# Tuning a nanobody against a GWxTD domain protein

The target is a GWxTD domain-containing protein from a marine sediment metagenome.

Target sequence: MLWAIEKAKFGQTFISYGSKYLDFDIRFDRERKEIEISIPVSSLSFRAEDGLLKADFEFKFFINEKGGLKRDEFTRLRSFAKPEDDVLQLEEIIFNFPYDLKPGKYYFDVLLIGKDGIGKARKIFEIKV

Starting nanobody, numbered sequentially: QVQLVESGGGLVQAGGSLKVSCAASGRSISKYTLAWFRQAPGKEREFVSGINSKGDTYYADSVKGRFTISRDNTKNTVSLQMDSLKPEDTAVYYCAAGLNGNVNILPPGFLLYWGQGTQVTVSS

Predicted starting complex, target first:
Amino acid sequence: MLWAIEKAKFGQTFISYGSKYLDFDIRFDRERKEIEISIPVSSLSFRAEDGLLKADFEFKFFINEKGGLKRDEFTRLRSFAKPEDDVLQLEEIIFNFPYDLKPGKYYFDVLLIGKDGIGKARKIFEIKV
Amino acid sequence: QVQLVESGGGLVQAGGSLKVSCAASGRSISKYTLAWFRQAPGKEREFVSGINSKGDTYYADSVKGRFTISRDNTKNTVSLQMDSLKPEDTAVYYCAAGLNGNVNILPPGFLLYWGQGTQVTVSS
């Protein structure tokens, strides 16, 4: 697979792999001690169920300190369910994940998996904390 | 709510062409993915073609190269130009709409709105 070096909306450099249809961006909120993932609604596909539009996600995180010893790996699940009219007004979906890091530079290697084979995307971000 | 109404179906000889259209009302289709499905007697409904809000298109292998999907957000319509028609293309053709960025994966359960269908019959 061909990969490219790109810039995220928050200025960090990343390398992306995978589906052209599933997309996301990342930032680290040091004050709140959270990883924030934002997913454009236009890149998602939704199931219609019980009057709601639904999507389910698995996030795999591999975090490595640049020039240091910190290494971490974990998986998180998140679900989205909203009425059609609410979804039509959204530009992006935001998920937050509690996580703490000391100041430094890190590689965030993130794999996002959408349920039912909707797609997956992997991006490696260089993030200054 | 979105209402979808197909038109343009009919009888055509093998090798011929036909264009089916779908008019949407109630809401602009500009944010929706539109798709065509078809169902022949005794068979399951099958995907034919899709077009997302960005204009990306996808076609079932059985129609690729012969069918062309298009949308007109100003007229609130989606169309399917069907060329080089074969008897096996005979079916009721259904227009459908959903919120689906990935046009390569359009299961029926991901589509919110369906039209009533229009009959296409291709004679030998």

All structures and binding outcomes here come from computed models of the complex, not from measurements.

## 1. Leu99Val and Val103Ile

With Leu99Val and Val103Ile in CDR3, the nanobody is less likely to bind, by the model. Val99 keeps the backbone hydrogen bond with target Phe46 and still touches Leu53, but it loses leucine's reach to target Val87 and Leu88, a plausible cost. Binder position 103 only grazes the target either way. The starting design remains the parent sequence.

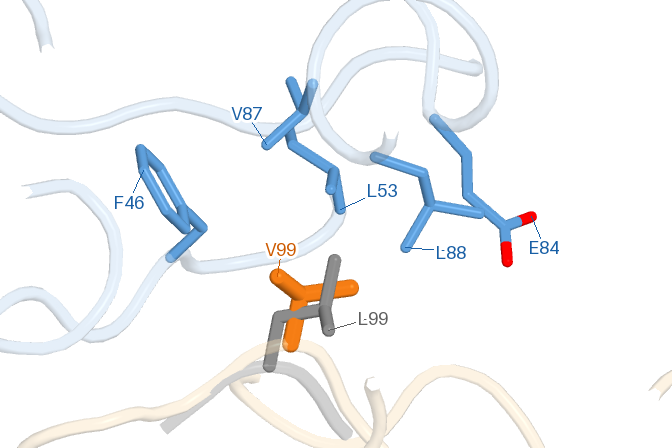
Leu99Val, with the old side chain in gray, the new one in orange, and target residues including Phe46, Leu53 and Leu88 in blue. Only one of the repeated predictions is pictured each time, with dashes for its possible hydrogen bonds; only those that persist from model to model count as bonds in the text.

## 2. Gly101Asp and Asn102Phe

The model rates the Gly101Asp and Asn102Phe mutant less likely to bind. These CDR3 positions give up their backbone's hydrogen bonds to target Leu44 and Ser45, and Asp101 pairs with target Ser42 instead. The nanobody shifts, and its Leu99 loses the backbone bond with target Phe46, suggesting that the loop has slipped out of alignment.

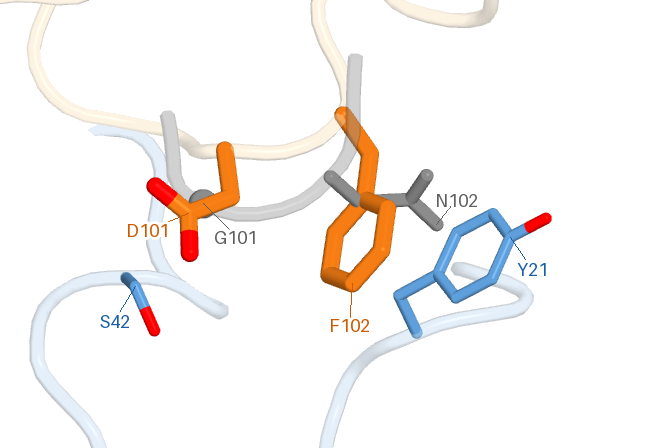
Gly101Asp and Asn102Phe near target Tyr21 and Ser42, with the old binder overlaid on the new pose.

## 3. Tyr32Ser and Asn102Gly

Tyr32Ser with Asn102Gly makes predicted binding far less likely. In the parent sequence, CDR1's Tyr32 hydrogen-bonds to target Glu84 and rests against Leu88, while binder Asn102 lies against target Tyr21. Smaller residues probably sacrifice these contacts, but the mutant cannot be placed reliably enough to tell.

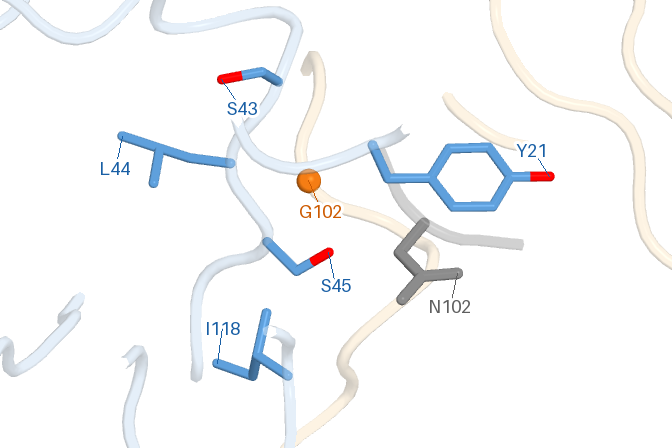
Asn102Gly superimposed on the parent pose, near target Tyr21, Ser45 and Ile118.

## 4. Tyr32His and Phe110Ile

The mutant carrying Tyr32His and Phe110Ile is far less likely to bind, by the model. CDR3's Phe110 normally spreads its ring across target Ser45, Phe46, Arg47 and Ile118. Isoleucine may cover that patch poorly, and histidine may fall short of target Glu84. No dependable structure emerges to check either idea.

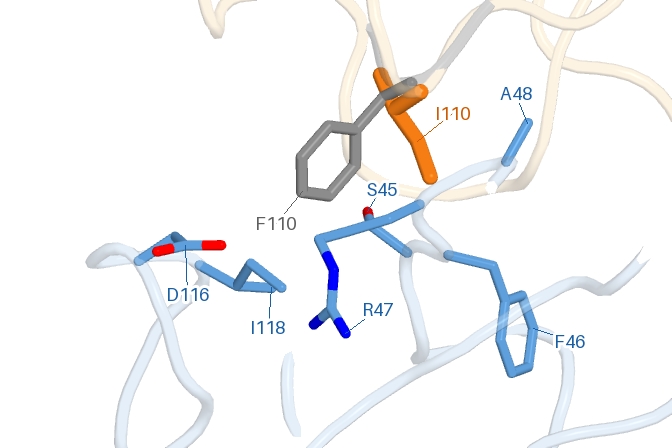
Phe110Ile on the parent pose, beside target Phe46, Arg47 and Ile118.

## 5. Arg27Val and Gly101Leu

Combining Arg27Val and Gly101Leu sharply lowers the modelled likelihood of binding. Arg27 in CDR1 forms salt bridges with target Glu84 and Asp85, which valine cannot do. Leucine also brings a greasy side chain to a site built on hydrogen bonds. Either could hurt, and the mutant's placement is uncertain.

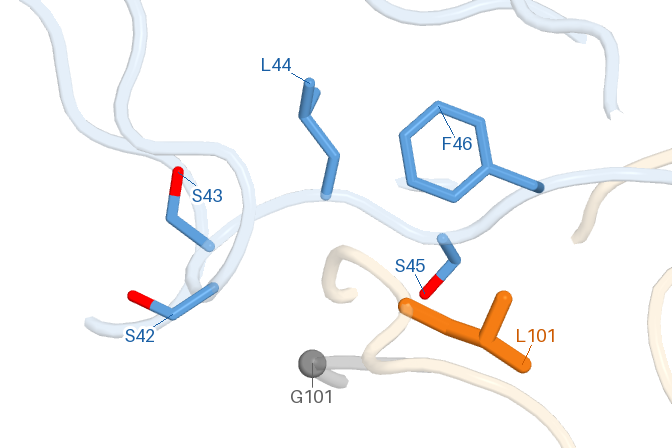
Gly101Leu on the parent pose, alongside target Ser42 through Phe46.

## 6. Arg27Tyr and Tyr32Phe

After Arg27Tyr and Tyr32Phe, binding is predicted to be far less likely. The pair removes both the charge and the hydroxyl that CDR1 offers target Glu84, and the model finds no convincing arrangement. Aromatic bulk seems a poor replacement for polar partners at this acidic helix.

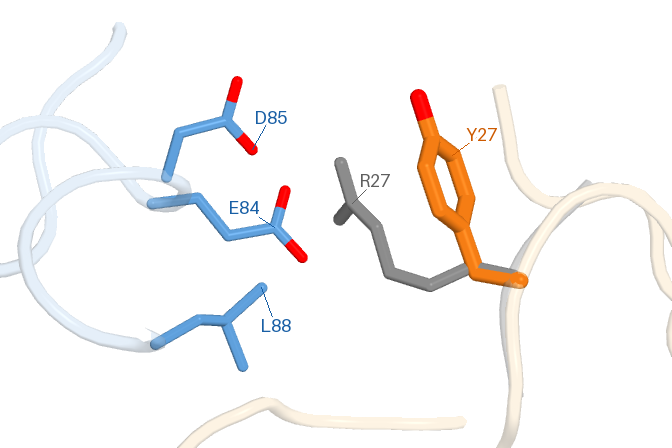
Arg27Tyr on the parent pose, near target Glu84, Asp85 and Leu88.

## 7. Gly101Asn

Gly101Asn alone makes the nanobody more likely to bind, by the model. Asn101 preserves the bonds that glycine's backbone makes to target Leu44 and Ser45. It also nestles against target Ser42, Ser43 and Leu44 and hydrogen-bonds to the backbone of Tyr21 and Ser43.

An amide can donate hydrogen bonds, unlike the aspartate and leucine side chains tried here, which may explain the fit, though neither of those is tested alone. This mutant becomes the parent sequence.

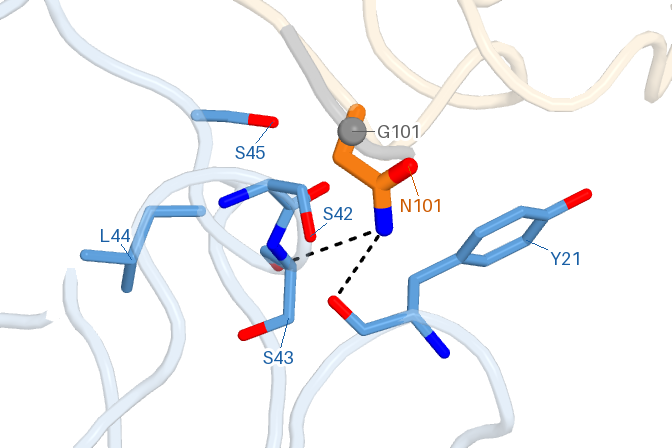
Gly101Asn with target Tyr21 and Ser42 through Ser45.

## 8. Leu34Met and Gly109Lys

Adding Leu34Met and Gly109Lys leaves binding less likely in the model. CDR1 position 34 makes no lasting target contact before or after, and CDR3 position 109 goes from brushing target Ala48 to brushing Asp116. Meanwhile, binder Leu99 loses target Leu53, and binder Asn100 loses a hydrogen bond to target Phe46. The lysine appears to offer little in return here.

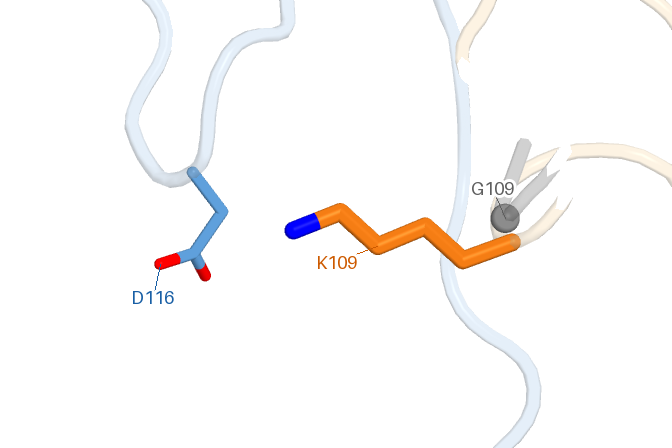
Gly109Lys near target Asp116, with the old binder overlaid on the new pose.

## 9. Leu99Ile and Leu112Phe

By the model, the CDR3 pair Leu99Ile and Leu112Phe is less likely to bind. Ile99 holds on to target Phe46 but loses Leu53 and Leu88. Phe112 keeps target Ala48 and Leu53 but loses Glu84. As with valine, branching near the backbone may suit position 99 poorly, although both mutants carry a second substitution.

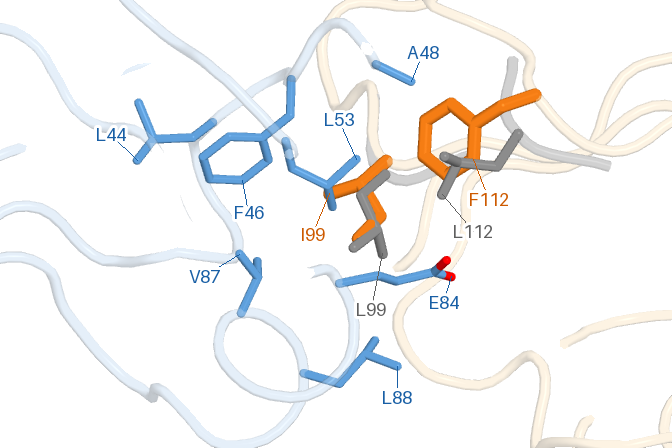
Leu99Ile and Leu112Phe among target Phe46, Ala48, Leu53, Glu84 and Leu88.

## 10. Asn100Ala and Pro107Arg

Asn100Ala and Pro107Arg, both in CDR3, raise the predicted likelihood of binding. Ala100 trades a hydrogen bond to the target's Phe46 backbone for contact with Ser45. Arg107 hydrogen-bonds to the backbone of target Asp116, whereas proline has no regular partner. Arginine's reach may be the benefit, but the effects are not separated. Both substitutions join the parent sequence.

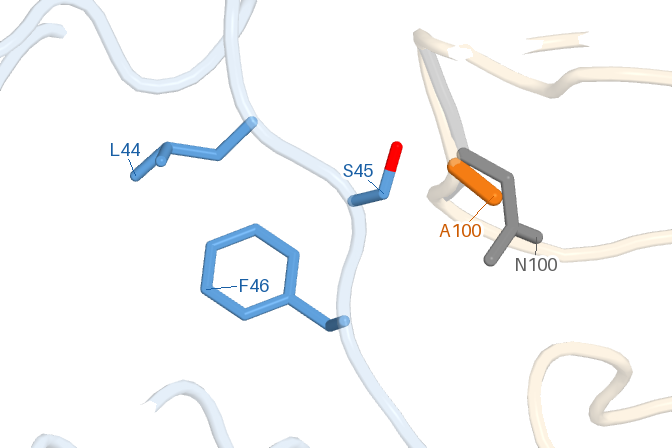
Asn100Ala beside target Leu44, Ser45 and Phe46.

## 11. Tyr32Phe and Ala100Glu

With Tyr32Phe and Ala100Glu, the model finds binding far less likely. Phenylalanine lacks the hydroxyl that bonds to target Glu84, and glutamate puts bulk and charge where alanine meets target Ser45. No reliable complex shows which matters more. Every mutant replacing binder Tyr32 so far fares badly, though always alongside another substitution.

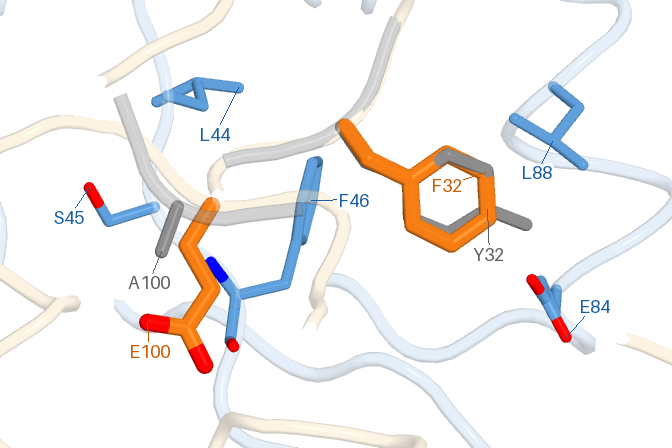
Ala100Glu and Tyr32Phe on the parent pose, near target Ser45 and Glu84.

## 12. Lys31Tyr and Asn102Tyr

The Lys31Tyr and Asn102Tyr mutant is far less likely to bind, according to the model. In CDR1, Tyr31 touches target Leu88 but loses lysine's hydrogen bond to its backbone. In the parent sequence, Asn102 now bonds to target Ser45 and the backbone of Gly117 and Ile118, whereas Tyr102 keeps only the contact with target Tyr21. Binder Asn101 also loses its backbone pairing with target Leu44, so the disruption appears to spread along the loop.

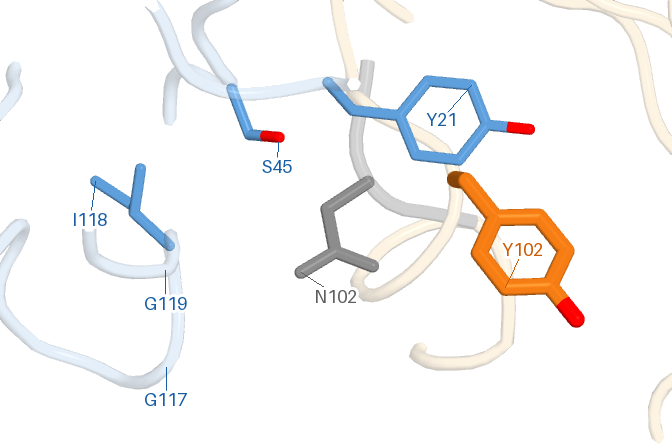
Asn102Tyr with target Tyr21, Ser45, Gly117 and Ile118.

## 13. Gly109Lys and Leu112Pro

Pairing Gly109Lys with Leu112Pro makes binding more likely, by the model. Lys109 retains the backbone bond with target Ala48 and adds a salt bridge to Asp116. Pro112 still touches target Ala48 but gives up Leu53 and Glu84.

The same lysine forms no salt bridge in mutant 8, so context matters. Proline may stiffen CDR3 in a helpful shape, or the substitutions from mutant 10 may help position it. Lys109 and Pro112 both enter the parent sequence.

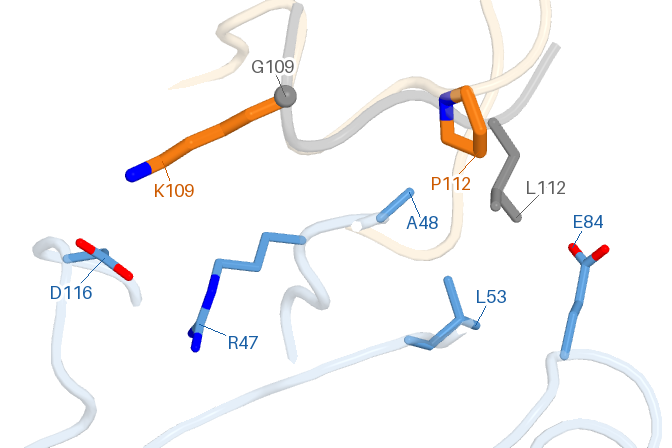
Gly109Lys and Leu112Pro near target Ala48, Leu53 and Asp116.

## 14. Arg107Phe

Arg107Phe on its own makes predicted binding far less likely. Phenylalanine loses the hydrogen bond to the target's Asp116 backbone and finds no stable contact instead. Binder Asn101 and Asn102 also lose contacts, suggesting that arginine helps seat the wider loop.

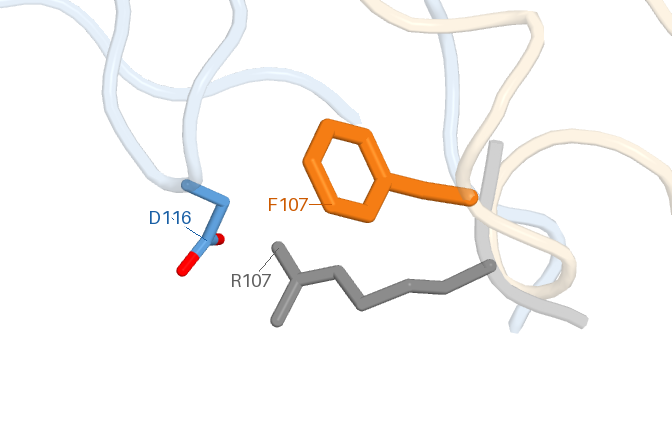
Arg107Phe near target Asp116.

## 15. Tyr113Leu

The modelled chance of binding falls steeply with Tyr113Leu. Tyr113, at the end of CDR3, lies against target Glu84 and hydrogen-bonds to it. Leucine has neither ring nor hydroxyl, and with no trustworthy structure for the mutant, it is unclear which is missed more.

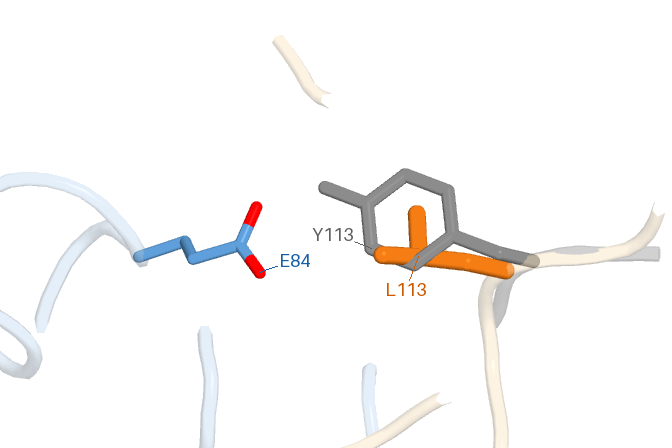
Tyr113Leu on the parent pose, beside target Glu84.

## 16. Leu99Trp

Leu99Trp yields a nanobody far less likely to bind, by the model. Tryptophan keeps leucine's contacts, adds packing with target Val41, Phe46 and Val87, and hydrogen-bonds to Glu84. However, binder Asn101 loses its hold on target Ser42 and Ser43. The large ring may gain local contacts at the expense of the neighbouring loop's fit.

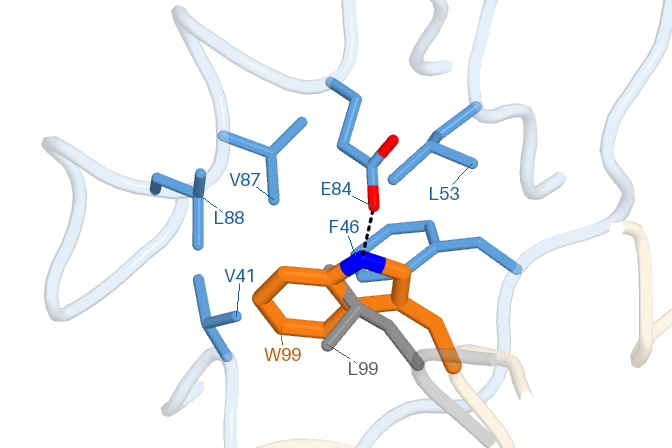
Leu99Trp among target Val41, Phe46, Leu53, Glu84, Val87 and Leu88.

## The resulting design

Mutant 13 is the best overall, carrying Asn100Ala, Gly101Asn, Pro107Arg, Gly109Lys and Leu112Pro. The model is confident in its interface and rates it far more likely to bind than the starting nanobody.

Final sequence: QVQLVESGGGLVQAGGSLKVSCAASGRSISKYTLAWFRQAPGKEREFVSGINSKGDTYYADSVKGRFTISRDNTKNTVSLQMDSLKPEDTAVYYCAAGLANNVNILRPKFLPYWGQGTQVTVSS

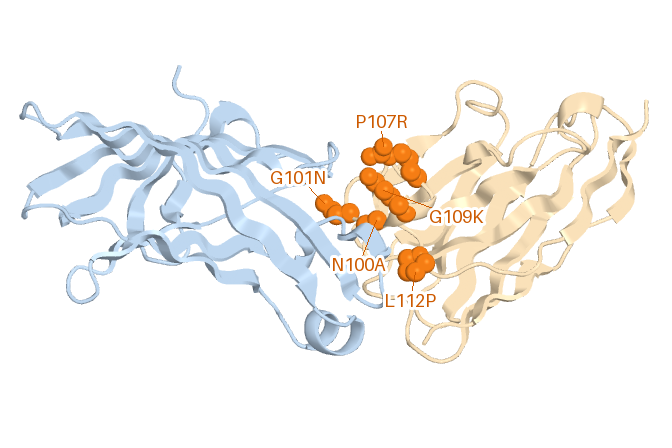
The final complex, with the target in pale blue, the binder in pale orange and side chains that differ from the start as orange spheres.

## What this target wants from a binder

The predictions favor polar partners for the target's acidic helix: binder Arg27 for Glu84 and Asp85, and binder Tyr32 and Tyr113 for Glu84. Binder Lys31 bonds to the target's Leu88 backbone nearby. Of these, only Tyr113 is tested alone.

Along target Ser42 to Ala48, they favor a CDR3 that pairs backbone to backbone, with a medium-sized leucine at binder position 99, hydrogen-bonding asparagines at 101 and 102, and an aromatic ring at 110. Toward target Asp116, they favor long, positive side chains at binder positions 107 and 109, in the company of a small Ala100 and a rigid Pro112.

The predictions argue against stripping polar groups from CDR1, placing tryptophan or probably a beta-branched residue at binder position 99, and trading hydrogen bonds for aromatic bulk at 102 or 107. Extra contacts seem to help only when the rest of CDR3 stays seated.